# Shaping a minibinder for a Spirosoma response regulator receiver protein

The starting design is an 89-residue minibinder that rests its third and fourth helices, and the loop between them, against a response regulator receiver protein from Spirosoma. All structures and binding effects here are computed estimates that only experiments could confirm.

Target sequence: MSKATTRQKRKSNRLPILVIEDNADQWLIIRAVLNQCFPEVEPTWLNHTMQVRSYVDAQMRDNAKLPLLILMDLYLPTRSEGLDLLEFIKTHPTYRKMPVVVLSSSAAHEDMELAYGFSIASYIIKPGSFHDWLNCFYTFRRYWWDTVSLPLRYEA

Starting binder: SEEEERIAKLKKEFAEALERAKNLSEEEKERILREPARKLLKAMRKSKKYTARDAKVEFIEIVGKQLGLSIGSPQFKLYFDLGFDILEE

On binder helix 3, Arg53, Val57 and Ile60 cover the target's Leu68, Pro99 and Ala121, while Glu61 forms a salt bridge with target Lys90. The binder loop makes backbone hydrogen bonds to target Tyr116 and Tyr123, and helix 4 gathers around target Tyr143. Every substitution is made in the binder, on the best design so far, called the current lead.

## Step 1: K77P

What happens when proline replaces Lys77, which lies against target Tyr143 from helix 4?

Result: Predicted binding is weaker, and the starting design stays. No reliable pose emerges, possibly because proline, lacking a backbone NH, disturbs the helix.

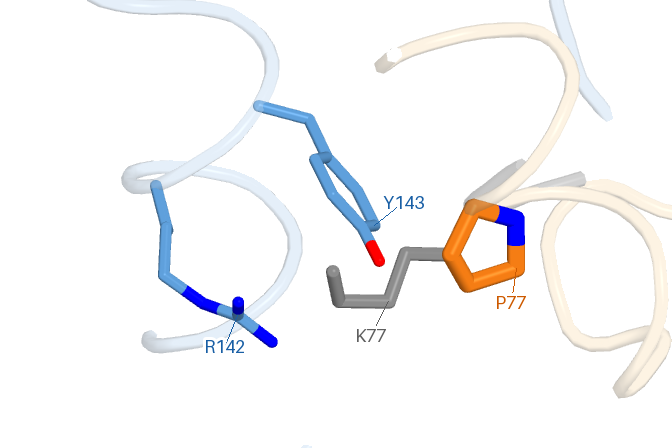
K77P overlaid on the earlier pose near target Arg142 and Tyr143, with the old side chain gray, the new one orange and target residues blue. The close-ups each come from a single predicted structure, whose polar contacts are dashed; a bond that most other predictions lack is treated as absent in the text.

## Step 2: G68P, I71L, F84Y

In the loop, Gly68 grazes target Tyr116, and Ile71 sits against target Ile124, Phe140 and Tyr143. Helix 4's Phe84 meets target Asp146. How do proline, leucine and tyrosine fare in their respective places?

Result: Predicted binding is stronger, and all three carry forward. Pro68 rests on target Met112, Glu113 and Tyr116. Leu71 keeps the earlier contacts and adds target Thr139, while Tyr84 only brushes Asp146. Fuller loop packing may explain the gain, though no substitution is tested alone.

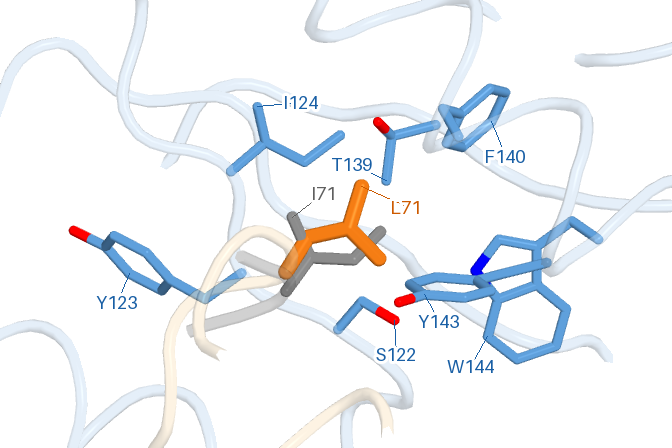
I71L among target Ile124, Thr139, Phe140 and Tyr143.

## Step 3: K65W, F80N

Helix 3's Lys65 touches target Gly117 and hydrogen-bonds to Ser119; helix 4's Phe80 lies on target Tyr143 and Trp144. What if they become tryptophan and asparagine?

Result: The pair gives much weaker predicted binding and is dropped. Its placement is uncertain, but losing a hydrogen bond, aromatic packing or both could be responsible.

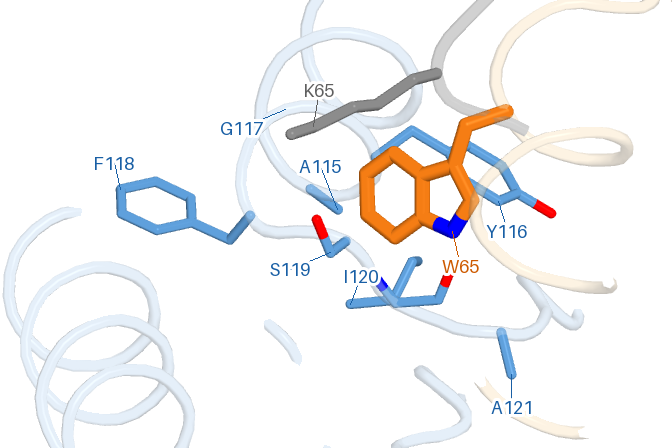
K65W overlaid on the earlier pose, near target Gly117 and Ser119.

## Step 4: K56N, K65I, P68W

What follows from changing helix 3's Lys56, against target Thr147, along with Lys65, bonded to target Ser119, and Pro68, against target Met112, Glu113 and Tyr116?

Result: Predicted binding is far weaker, so the current lead stands. Without a dependable pose, contacts cannot show why. Isoleucine's side chain cannot hydrogen-bond, and tryptophan may be too bulky for proline's site.

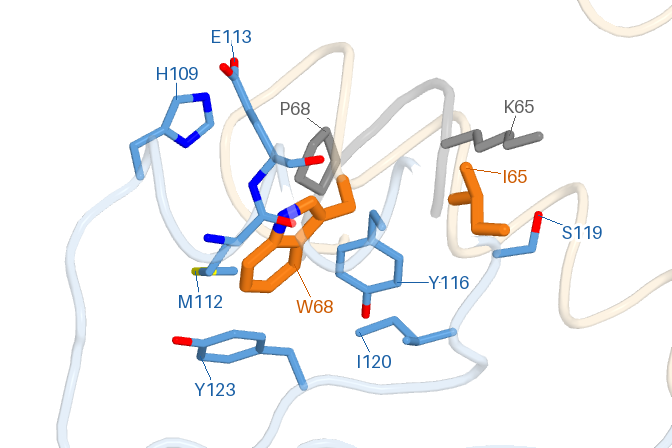
P68W and K65I overlaid on the earlier pose, near target Met112, Tyr116 and Ser119.

## Step 5: P68L, F80Y

Leucine replaces Pro68 beside target Met112, Glu113 and Tyr116, and Phe80 gains a hydroxyl beside target Tyr143 and Trp144. How does the design respond?

Result: Much weaker predicted binding rules the pair out, and no trustworthy pose is found. The loop may need proline's rigidity, or the hydroxyl may be costly to bury.

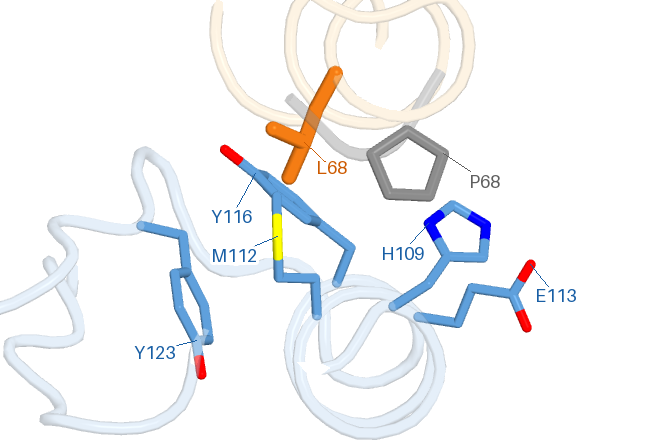
P68L overlaid on the earlier pose, near target Met112, Glu113 and Tyr116.

## Step 6: I60M, K77F

Helix 3's Ile60 touches target Ala121. Lys77 rests on target Tyr143, near the similarly charged Arg142. What do methionine and phenylalanine do here?

Result: They make predicted binding weaker and are discarded. Met60 meets target Tyr143 instead, and Phe77 meets target Thr139 and Arg142. Binder Leu71 loses Tyr143 and Phe80 loses target Trp144, suggesting that the existing packing is disturbed.

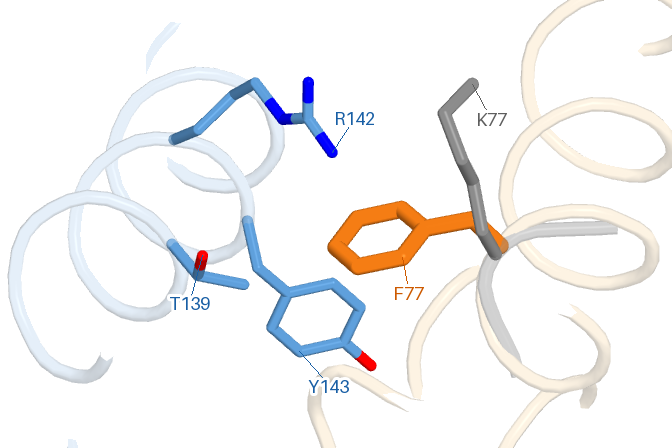
K77F beside target Thr139, Arg142 and Tyr143.

## Step 7: E61Q

Helix 3's Glu61 pairs with target Lys90 and touches Ser119 and Ala121. What if it becomes neutral glutamine?

Result: Predicted binding becomes stronger, making this the current lead. Gln61 hydrogen-bonds to Lys90 and keeps both neighbours, although binder Ile60 leaves Ala121. An amide may pay less than a charged group for shedding water here.

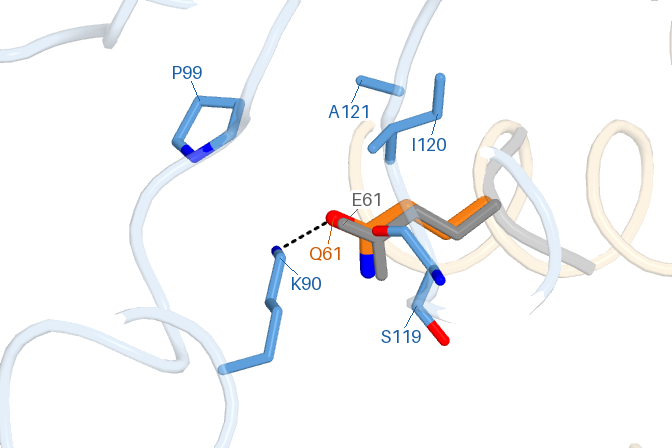
E61Q beside target Lys90, Ser119 and Ala121.

## Step 8: L71K, Y84H

Loop residue Leu71 nestles among target Ile124, Thr139, Phe140 and Tyr143, while Tyr84 skims target Asp146. How do lysine and histidine compare?

Result: With predicted binding far weaker, neither is kept. The pose is unresolved; a charge in Leu71's largely hydrophobic pocket is a plausible cause, though histidine may contribute.

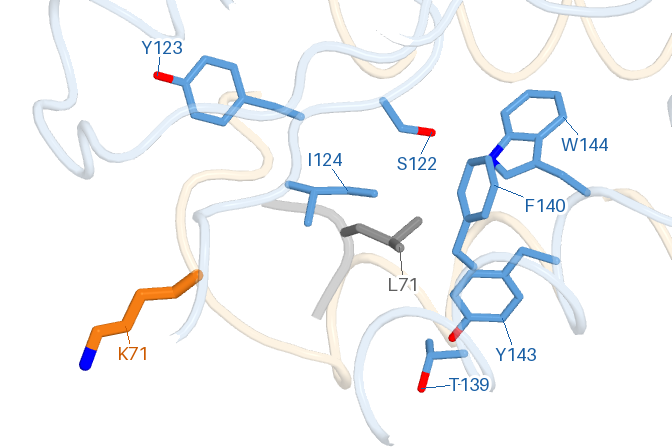
L71K overlaid on the earlier pose, among target Ile124, Phe140 and Tyr143.

## Step 9: K65R, K77R, Y84L

Lys65 touches target Gly117, Lys77 touches target Tyr143, and Tyr84 just reaches target Asp146. What comes of two arginines and a leucine?

Result: Predicted binding is about the same, so the current lead remains. Arg65 hydrogen-bonds to target Ser119, Arg77 has no consistent partner, and Leu84 grazes target Arg142 and Tyr143. Binder Asp81 gains a salt bridge with Arg142, so gains and losses may cancel.

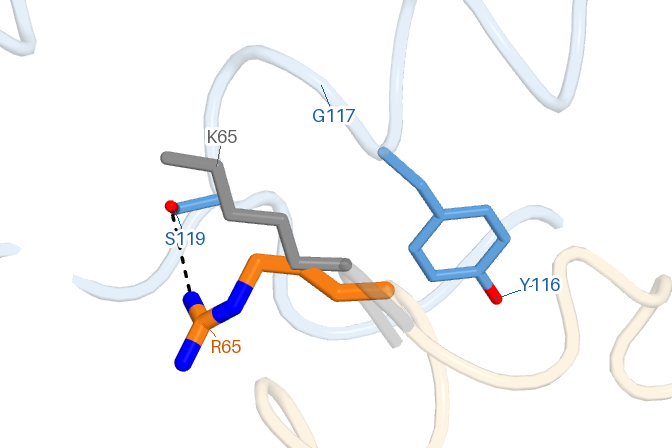
K65R beside target Tyr116, Gly117 and Ser119.

## Step 10: K77Y

How does tyrosine serve in place of Lys77, on helix 4 against target Tyr143?

Result: Predicted binding is weaker, and lysine stays. Tyr77 settles on target Thr139, and binder Leu71 and Phe76 both lose Tyr143, despite added contacts on helix 3. As in step 6, a ring here appears to unsettle packing around Tyr143.

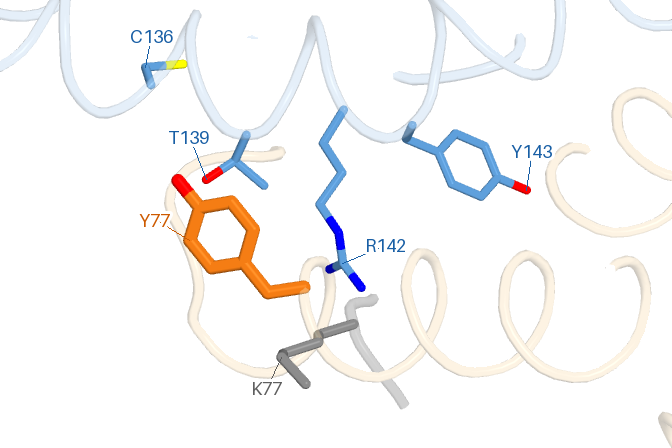
K77Y near target Thr139, Arg142 and Tyr143.

## Step 11: K56L, S70L

Helix 3's Lys56 touches target Thr147, and the loop's Ser70 touches target Ile125. What if both become leucine?

Result: Predicted binding is much stronger, and both join the current lead. Leu56 meets target Leu150, while Leu70 spans target Met112, Tyr123 and Ile125. Binder Thr51 gains target Leu152, Arg53 hydrogen-bonds to Thr147, and Ile60 regains target Ala121. Covering more hydrophobic surface probably helps, though each leucine's share is unknown.

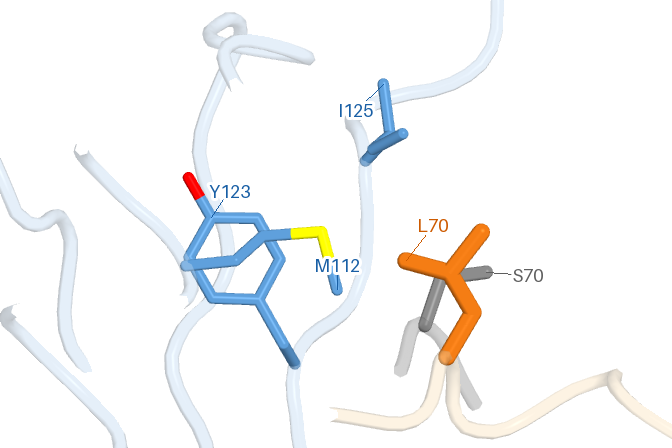
S70L beside target Met112, Tyr123 and Ile125.

## Step 12: G64W, F76N

Helix 3's Gly64 lightly touches target Tyr116; helix 4's Phe76 lies against target Ser122 and Tyr143. What is the effect of tryptophan and asparagine, respectively?

Result: Predicted binding turns far weaker, and both are set aside. No clear pose emerges. Tryptophan may crowd the interface, and asparagine may leave an aromatic site underfilled.

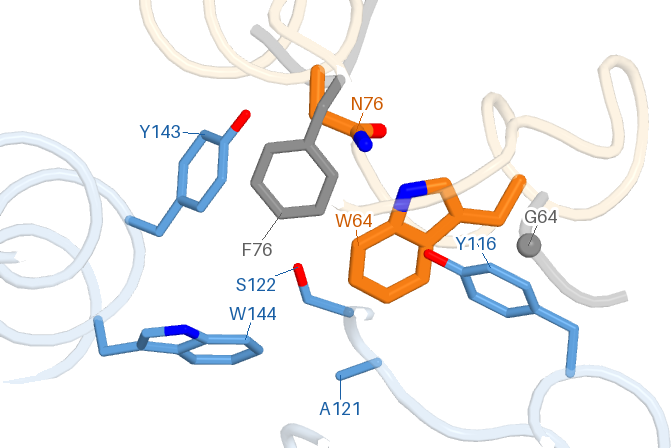
F76N and G64W overlaid on the earlier pose, near target Tyr116, Ser122 and Tyr143.

## Step 13: I60K

What happens when lysine takes over from Ile60, on helix 3 against target Ala121?

Result: This substitution alone makes predicted binding much weaker, so isoleucine stays. Lys60 only skims target Ala121, Trp144 and Thr147. Binder Arg53 loses its packing against target Leu68 and Pro99, and Lys49 its backbone bond to target Lys97. The charge probably suits this nonpolar spot poorly, loosening nearby contacts.

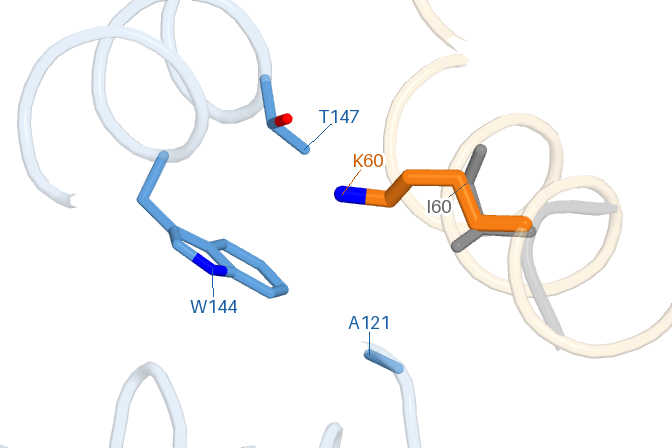
I60K near target Ala121, Trp144 and Thr147.

## Step 14: Y84W

On helix 4, Tyr84 now rests on target Asp146 and Leu150, hydrogen-bonding to the Asp146 backbone and to Ser149. How does tryptophan compare?

Result: Weaker predicted binding leaves tyrosine in place. Trp84 keeps the packing but loses both hydrogen bonds, and binder Thr51 leaves target Leu152. Tyrosine's hydroxyl seems useful in this lead, whereas those bonds are absent when leucine is tolerated in step 9.

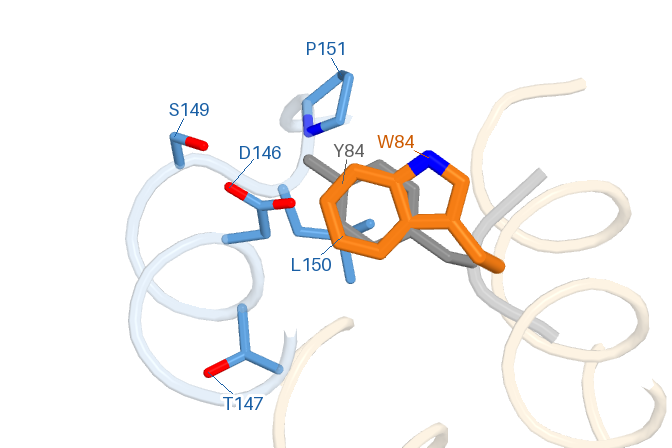
Y84W beside target Asp146, Ser149 and Leu150.

## Step 15: A52P

Ala52 begins helix 3 and brushes target Leu150 and Pro151. What does proline do there?

Result: Predicted binding is essentially unchanged, and alanine is retained. Pro52 rests on Leu150, while binder Thr51 loses target Leu152. Proline is often tolerated at a helix's start, which may apply here.

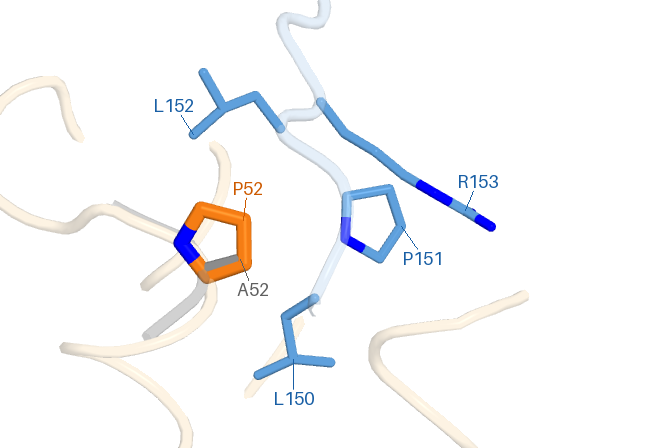
A52P near target Leu150, Pro151 and Leu152.

## Which design comes out ahead?

The step 11 design is the overall best, carrying K56L, E61Q, G68P, S70L, I71L and F84Y. Its interface is confidently modelled, and its predicted binding is much stronger than the starting design's.

Final binder: SEEEERIAKLKKEFAEALERAKNLSEEEKERILREPARKLLKAMRKSKKYTARDALVEFIQIVGKQLPLLLGSPQFKLYFDLGYDILEE

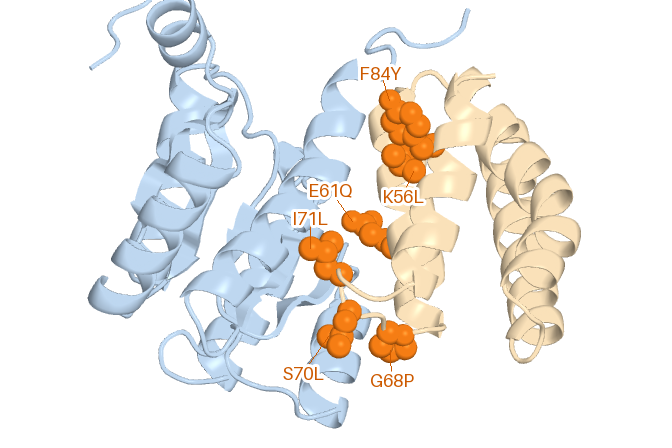
The final complex, with the target pale blue, the binder pale orange and side chains that differ from the start as orange spheres.

## What does this target want from a binder?

The predictions favor a hydrophobic loop held by backbone hydrogen bonds to target Tyr116 and Tyr123. Binder Pro68 and Leu70 cover the surface around target Met112, and Leu71 fills the pocket by target Ile124 and Phe140.

On helix 3, they favor nonpolar side chains at 56 and 60 and neutral glutamine at 61, alongside the polar contacts of Arg53 and Lys65. On helix 4, they favor keeping Phe76, Lys77 and Phe80 around target Tyr143, with a hydrogen-bonding tyrosine at 84. Several of these preferences rest on combined substitutions.

The clearest things to avoid are lysine at 60, proline or an aromatic ring at 77, and tryptophan at 84. Less directly, the predictions also discourage charge at 71, bulky hydrophobic replacements at 64, 65 and 68, and more polar side chains at 76 and 80.